Student: How does a small helical binder cover a strip of aliphatic and aromatic side chains while also suiting the polar and charged groups at its edges? That is the problem at this site on SinR, a bacterial HTH-type transcriptional regulator.

The target is: MLAIGKTIKEFRQLRGLSLNQVAEEANMDKSYLSKIENEKRDPSLSSLSRISKALNVPLNILILMCEEPSDSPFSEFTESLKSIAREIVKSESTA

The starting 65-residue minibinder is: SPELLRKFKSARRRLRKIRRDLIGTFRRLKASDPAFGPADEADFYTVLGAANILISKAEALIAAQ

This is the structural model for those sequences.
């Protein structure tokens, strides 16, 4: 199961955006976005795509950030990429 | 900003190293590990794709400075 809500909220807050602003930009109901962020509802792929664009974060990266660490031979690479992605988004947002 | 440029260049350098090491690990495992299968190969391409996207993002940010 893809636990994406916490990541969406984190990136929204990192961008300094309100729930209303992201919901309006993503053309979706504020209540629906709130439920997604609080992991009370799984987003559709369409909703995820719209949220990713509203947050200005590539969808692939947003999905990567949500993946739980695994026994994959590539797990350490994934965690390193997630760390650098977070650095880039933070630096870009404070510029 | 000279500080942001340095940060983005550092990120690009580290991402390129990760991609290089990722490709090396993939080649070694595919050649030598009998447990390495199609799911592992699919995972490699997912992670490689993410690395490529992040490198492109860093390059765009560097160019914008």
């Amino acid at each position: 199961m893809l636990a994406i809500g916490k990541t969406i909220k984190e990136f929204r807050q990192l961008r300094g955006l309100s729930l209303n602003q992201v919901a309006e930009e993503a053309n979706m109901d504020k209540s629906y976005l709130s439920k997604i962020e609080n992991e009370k509802r799984d987003p559709s792929l369409s909703s995820l795509s719209r949220i990713s664009k509203a947050l200005n974060v590539p969808l692939n990266i947003l999905i990567l950030m949500c993946e739980e660490p695994s026994d994959s031979p590539f797990s350490e690479f994934t965690e390193s990429l997630k760390s650098i992605a977070r650095e880039i988004v933070k630096s870009e947002s404070t510029a | 900003s000279p500080e942001l440029l340095r940060k983005f260049k550092s990120a690009r350098r580290r991402l390129r190293k990760i991609r290089r090491d990722l490709i090396g690990t993939f080649r070694r495992l595919k050649a030598s590990d009998p447990a390495f299968g199609p799911a592992d190969e699919a995972d490699f391409y997912t992670v490689l794709g993410a690395a490529n996207i992040l490198i492109s993002k860093a390059e765009a940010l560097i160019a914008a400075q």

Tutor: We can compare substitutions in the binder, each step starting from the best version so far, the working design. All structures and binding effects here come from evaluating modelled interfaces, not from measurement.

Student: Start with Ile53Thr + Lys57His in helix 2. Ile53 rests against target Pro58, Asn60 and Ile61, while Lys57 forms a salt bridge with target Glu92.

Tutor: This is a better predicted binder and becomes the working design. Thr53 keeps those neighbours and adds a hydrogen bond to Asn60, and His57 hydrogen-bonds to Glu92. A hydroxyl may suit this partly polar edge, but either substitution could be responsible.

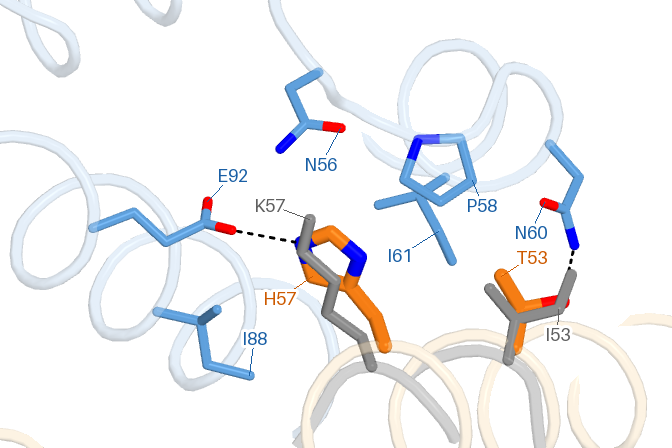
Ile53Thr + Lys57His near target Asn60 and Glu92, with old side chains gray, new ones orange and target residues blue. These views use one predicted model apiece and draw its polar contacts as dashes; the text goes by what most predictions agree on, which may be fewer bonds.

Student: What about Lys7Tyr in helix 1, where lysine just grazes target Ser91?

Tutor: Predicted binding is about the same, so Lys7 stays. The ring makes fuller contact with Ser91, but a small polar partner probably offers little to bury.

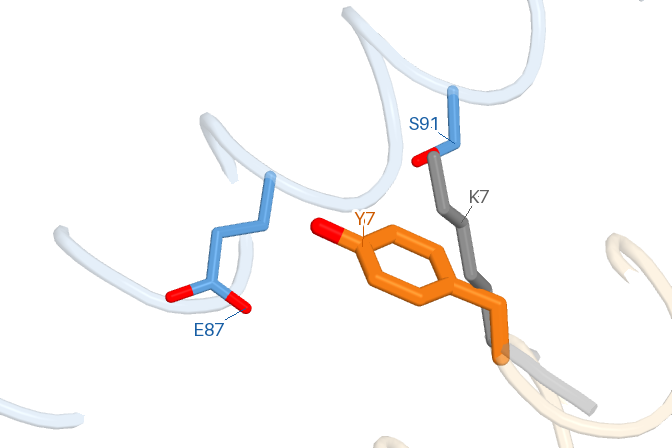
Lys7Tyr beside target Glu87 and Ser91.

Student: Leu22 in helix 1 lies against target Phe74 and Phe77. What does Leu22Phe do?

Tutor: It gives a comparable predicted binder and is not kept. Phenylalanine meets the same two rings, which leucine apparently covers adequately.

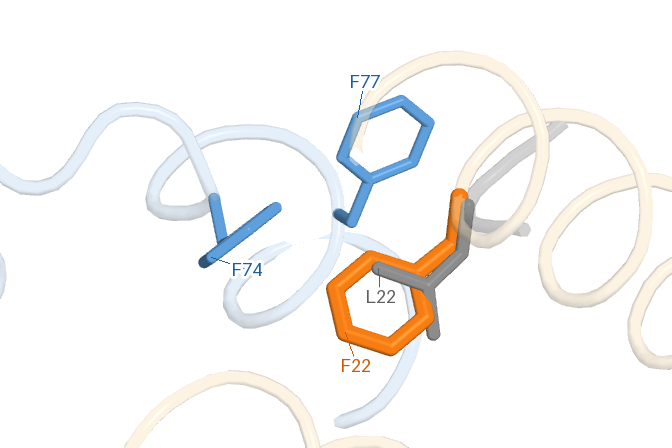
Leu22Phe with target Phe74 and Phe77.

Student: And Asp21Glu + Phe36Ile? Asp21 in helix 1 touches target Phe77, and Phe36 in the loop touches target Phe74.

Tutor: The prediction holds level, and neither is adopted. Glu21 still meets Phe77, while Ile36 hardly reaches Phe74, suggesting that this loop contact is dispensable.

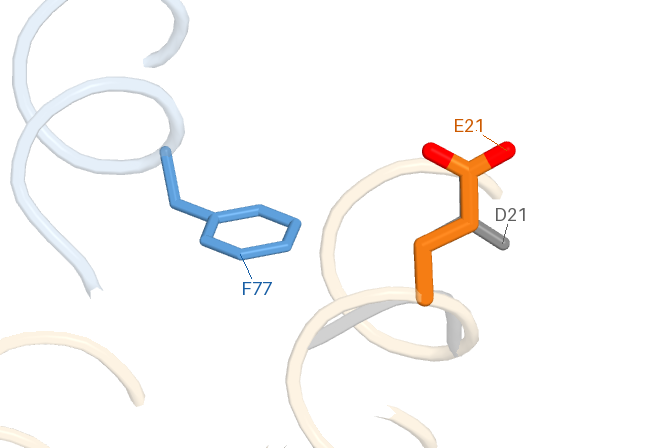
Asp21Glu next to target Phe77.

Student: Asp43 in helix 2 hydrogen-bonds to target Ser72 and touches Phe74. How does Asp43Gly fare?

Tutor: It is neither a better nor a poorer predicted binder, so Asp43 remains. Glycine loses the hydrogen bond and most of the Phe74 contact. Such a bond may be worth little when water can replace it.

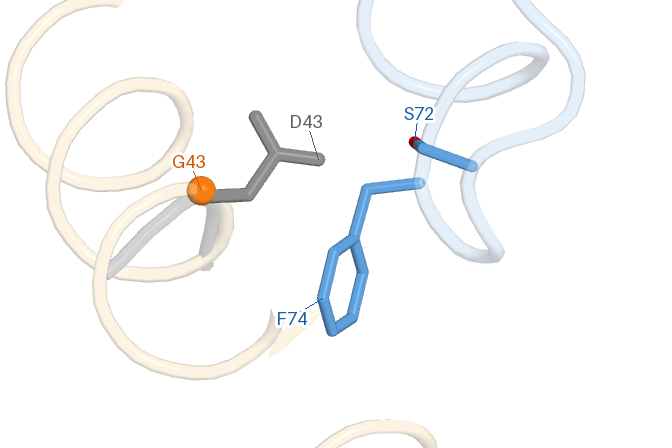
Asp43Gly near target Ser72 and Phe74.

Student: Take Asp21Met + Thr53Asn. Asp21 meets target Phe77, and Thr53 contacts target Pro58 and Ile61 while bonding to Asn60.

Tutor: Predicted binding is similar, and the working design stands. Met21 stays on Phe77, and Asn53 touches only Asn60, without the hydrogen bond. Binder His57 picks up Pro58 and Ile61, which may compensate.

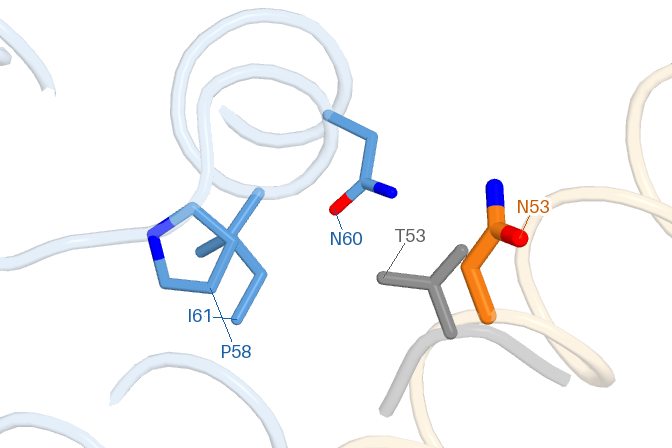
Thr53Asn among target Pro58, Asn60 and Ile61.

Student: What of Leu15Val + Phe26Tyr in helix 1? The original residues contact target Ile84 and Phe74, respectively.

Tutor: This is an equivalent predicted binder, also set aside. Val15 touches target Leu81 and Ile84, and Tyr26 retains Phe74, so both seem to preserve the nonpolar packing.

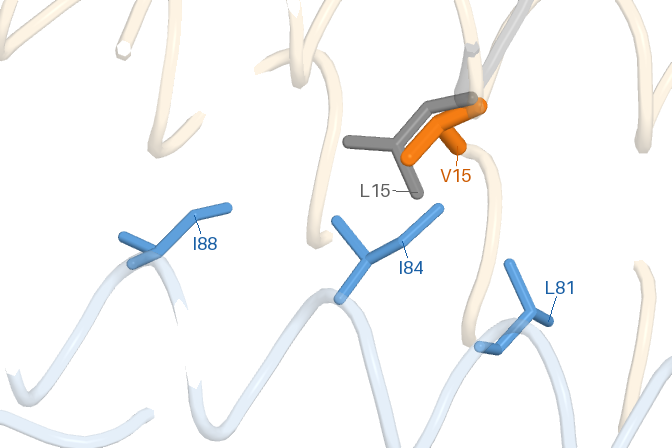
Leu15Val facing target Leu81, Ile84 and Ile88.

Student: And Leu15Ala, at that same contact with target Ile84?

Tutor: Again the prediction scarcely moves, and Leu15 stays. Alanine only brushes Ile84, but binder Leu54 now reaches target Ile84 and Ile88, perhaps making up the difference.

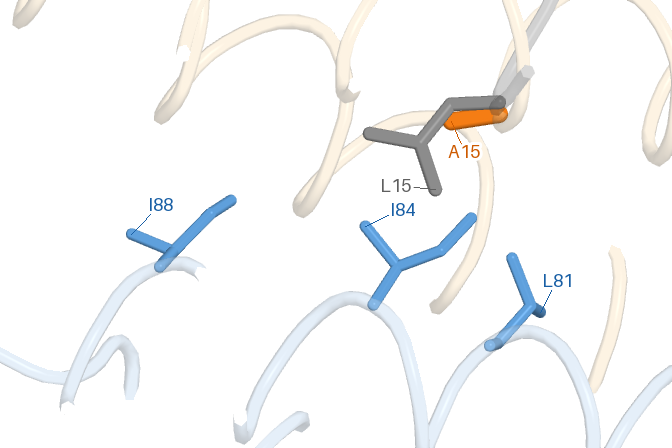
Leu15Ala facing target Leu81, Ile84 and Ile88.

Student: The next step is Thr53Ile + Leu61Gly in helix 2. Thr53 meets target Pro58, Asn60 and Ile61, and Leu61 leans on target Glu92.

Tutor: The pair is an equally good predicted binder and is not carried forward. Ile53 touches only Asn60, and Gly61 has no lasting partner. Neither the threonine hydrogen bond nor the leucine contact looks essential, although opposing effects could cancel.

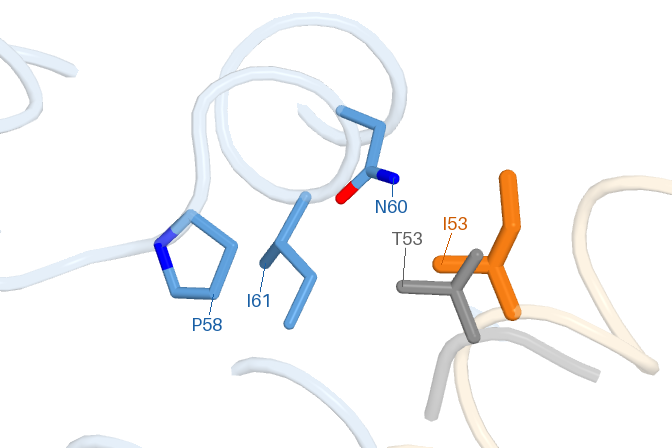
Thr53Ile among target Pro58, Asn60 and Ile61.

Student: How about Leu22Met + Asp40Ile? Leu22 contacts target Phe74 and Phe77, and Asp40 in helix 2 contacts target Pro73.

Tutor: Predicted binding is essentially unchanged, so neither stays. Met22 keeps only Phe77, while Ile40 meets Phe74 instead of Pro73. The packing seems merely redistributed.

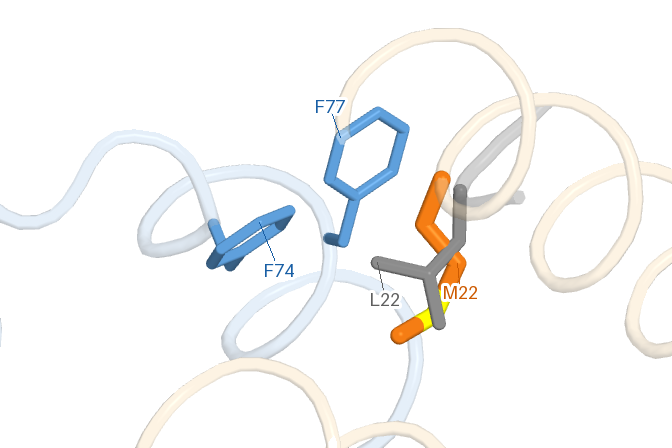
Leu22Met with target Phe74 and Phe77.

Student: Leu54 in helix 2 sits among target Ile61, Leu81 and Ala85. What happens with Leu54Lys?

Tutor: That is a far poorer predicted binder, so Leu54 is retained. Lysine keeps Ile61 and Ala85 but loses Leu81, and binder Phe8 and Asp43 lose contacts too. The likely cost is placing a charge in a hydrophobic patch with nothing to balance it.

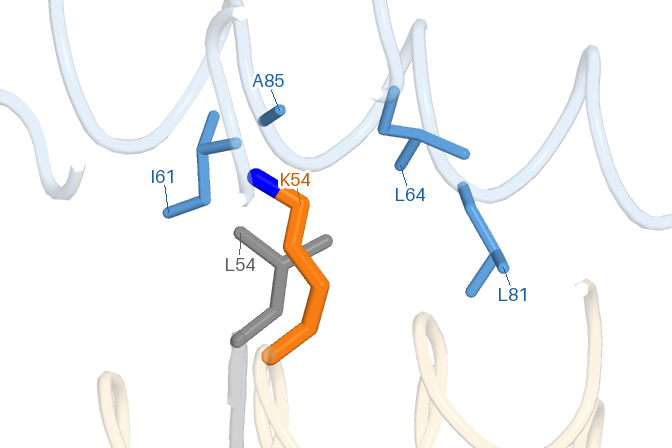
Leu54Lys among target Ile61, Leu64, Leu81 and Ala85.

Student: One turn away, Ala50 touches target Leu64. What about Ala50Ile?

Tutor: It is a poorer predicted binder and is dropped. Isoleucine adds target Leu81, but binder Asp43 loses target Ser72 and Phe74. The branched side chain may shift how the helix sits, trading distant contacts for a local one.

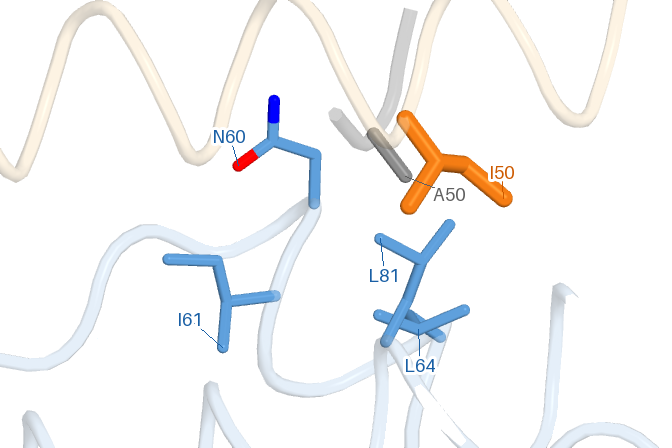
Ala50Ile near target Leu64 and Leu81.

Student: And His57Arg, where histidine hydrogen-bonds to target Glu92?

Tutor: The result is a better predicted binder and the new working design. Arg57 forms a salt bridge with Glu92 and a hydrogen bond to the backbone of target Asn56. Its long side chain and guanidinium group serve both partners, apparently outweighing the nearby positive charge of target Arg15.

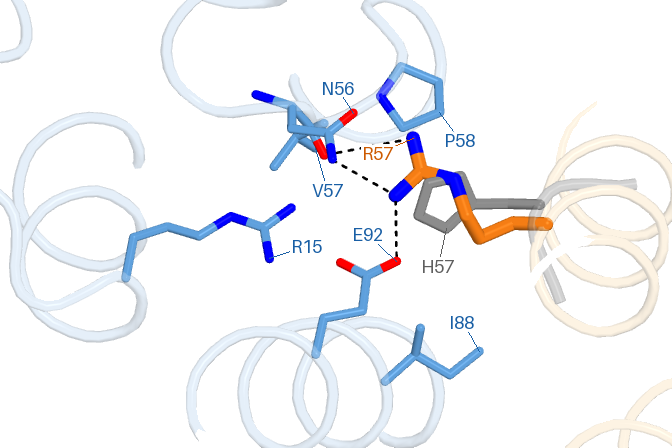
His57Arg with target Arg15, Asn56 and Glu92.

Student: Consider Ile18Ser + Arg57Tyr. Ile18 in helix 1 fits against target Phe77, Ser80 and Leu81, while Arg57 links target Asn56 and Glu92.

Tutor: Together they make a far poorer predicted binder, and both are discarded. Ser18 only skims its three neighbours. Tyr57 touches target Pro58, Ile61 and Ile88 and hydrogen-bonds to Glu92, but the salt bridge and backbone bond are gone. Lost hydrophobic burial, lost polar pairing or both could explain the drop.

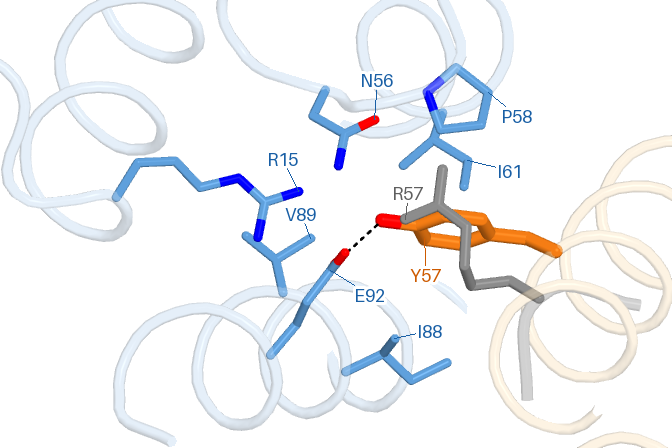
Arg57Tyr near target Asn56, Pro58, Ile61, Ile88 and Glu92.

Student: What about Asp40Leu + Leu61Gly? Asp40 touches target Pro73, and Leu61 touches target Glu92.

Tutor: This is a better predicted binder, and both enter the working design. Leu40 covers target Pro73 and Phe74, Gly61 makes no stable contact, and binder Leu54 gains target Ile88. Replacing a carboxylate beside two nonpolar rings plausibly helps. Still, neither substitution is tested alone, and Asp40Ile brings no gain alongside Leu22Met, so shape or context may matter.

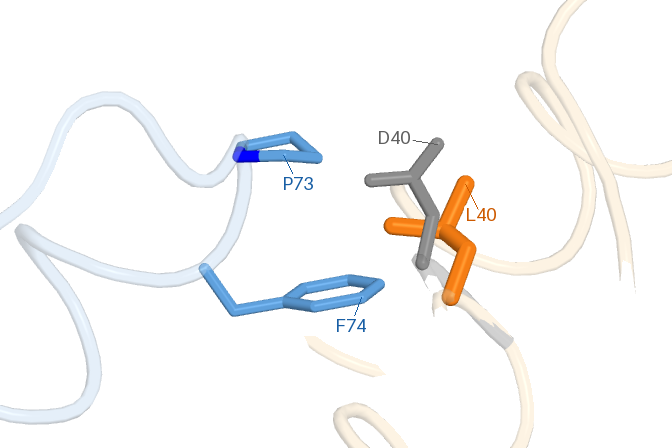
Asp40Leu beside target Pro73 and Phe74.

Student: Then Asp21Met + Leu29Ile in helix 1? Asp21 meets target Phe77, and Leu29 now meets target Pro73 and Phe74.

Tutor: The prediction is much the same, so neither is taken up. Both replacements keep the same partners, suggesting some freedom at these positions.

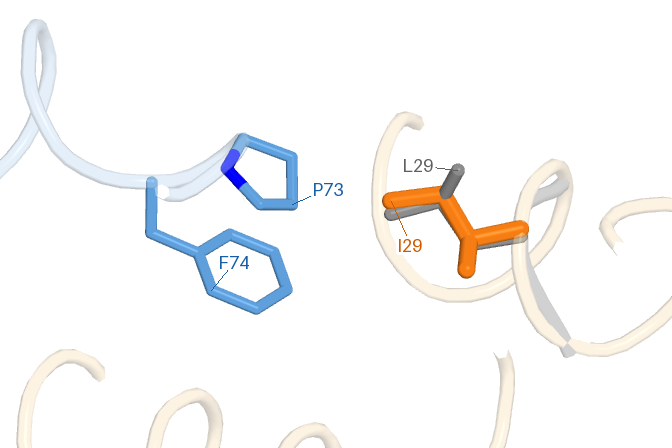
Leu29Ile beside target Pro73 and Phe74.

Student: Ala11 in helix 1 contacts target Ile88. How does Ala11Leu compare?

Tutor: It is a similar predicted binder, and Ala11 stays. Leucine also reaches target Glu87, which gains a salt bridge with binder Lys7. The contacts do not explain why no benefit follows.

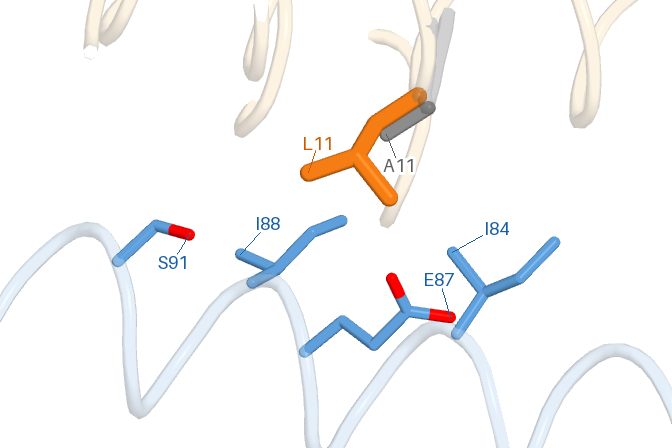
Ala11Leu near target Glu87 and Ile88.

Student: And Phe26Tyr alone, where phenylalanine rests on target Phe74?

Tutor: Predicted binding stays level, and Phe26 is kept. Tyrosine preserves the contact, and its hydroxyl appears to add nothing.

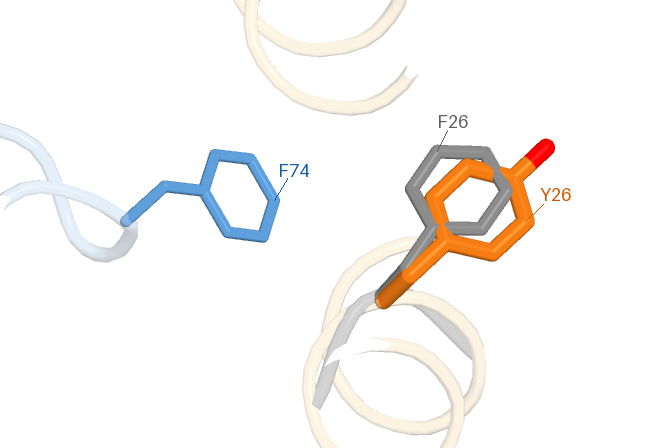
Phe26Tyr against target Phe74.

Student: Which design comes out best overall?

Tutor: The one carrying Asp40Leu + Ile53Thr + Lys57Arg + Leu61Gly relative to the start. It is a far better predicted binder than the starting design, with a confidently modelled interface.

Its sequence is: SPELLRKFKSARRRLRKIRRDLIGTFRRLKASDPAFGPALEADFYTVLGAANTLISRAEAGIAAQ

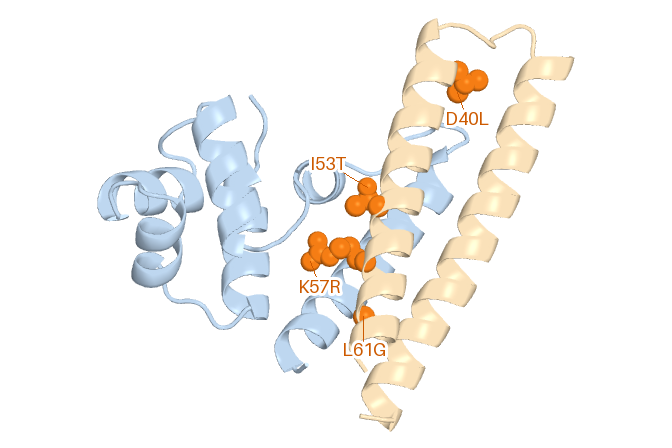
The whole final complex, with the target pale blue, the binder pale orange and side chains that differ from the start as orange spheres.

Student: So what does this target want from a binder?

Tutor: The predictions favor a hydrophobic centre with matched polar groups at its edge. The clearest preferences are binder Leu54 against target Ile61, Leu81 and Ala85, a small Ala50 beside target Leu64, and Arg57 reaching target Glu92 and the Asn56 backbone. With less certainty, because they come from paired substitutions, they favor binder Ile18 on target Phe77 and Leu81, and Leu40 on target Pro73 and Phe74. Binder Thr53 and Gly61 are carried along without separate evidence of benefit.

Binder positions 7, 11, 15, 21, 22, 26, 29, 36 and 43 tolerate the replacements tried, so extra contact alone need not improve predicted binding. The changes to avoid are a positive charge at 54, branched bulk at 50, and giving up the nonpolar side chain at 18 together with the arginine at 57.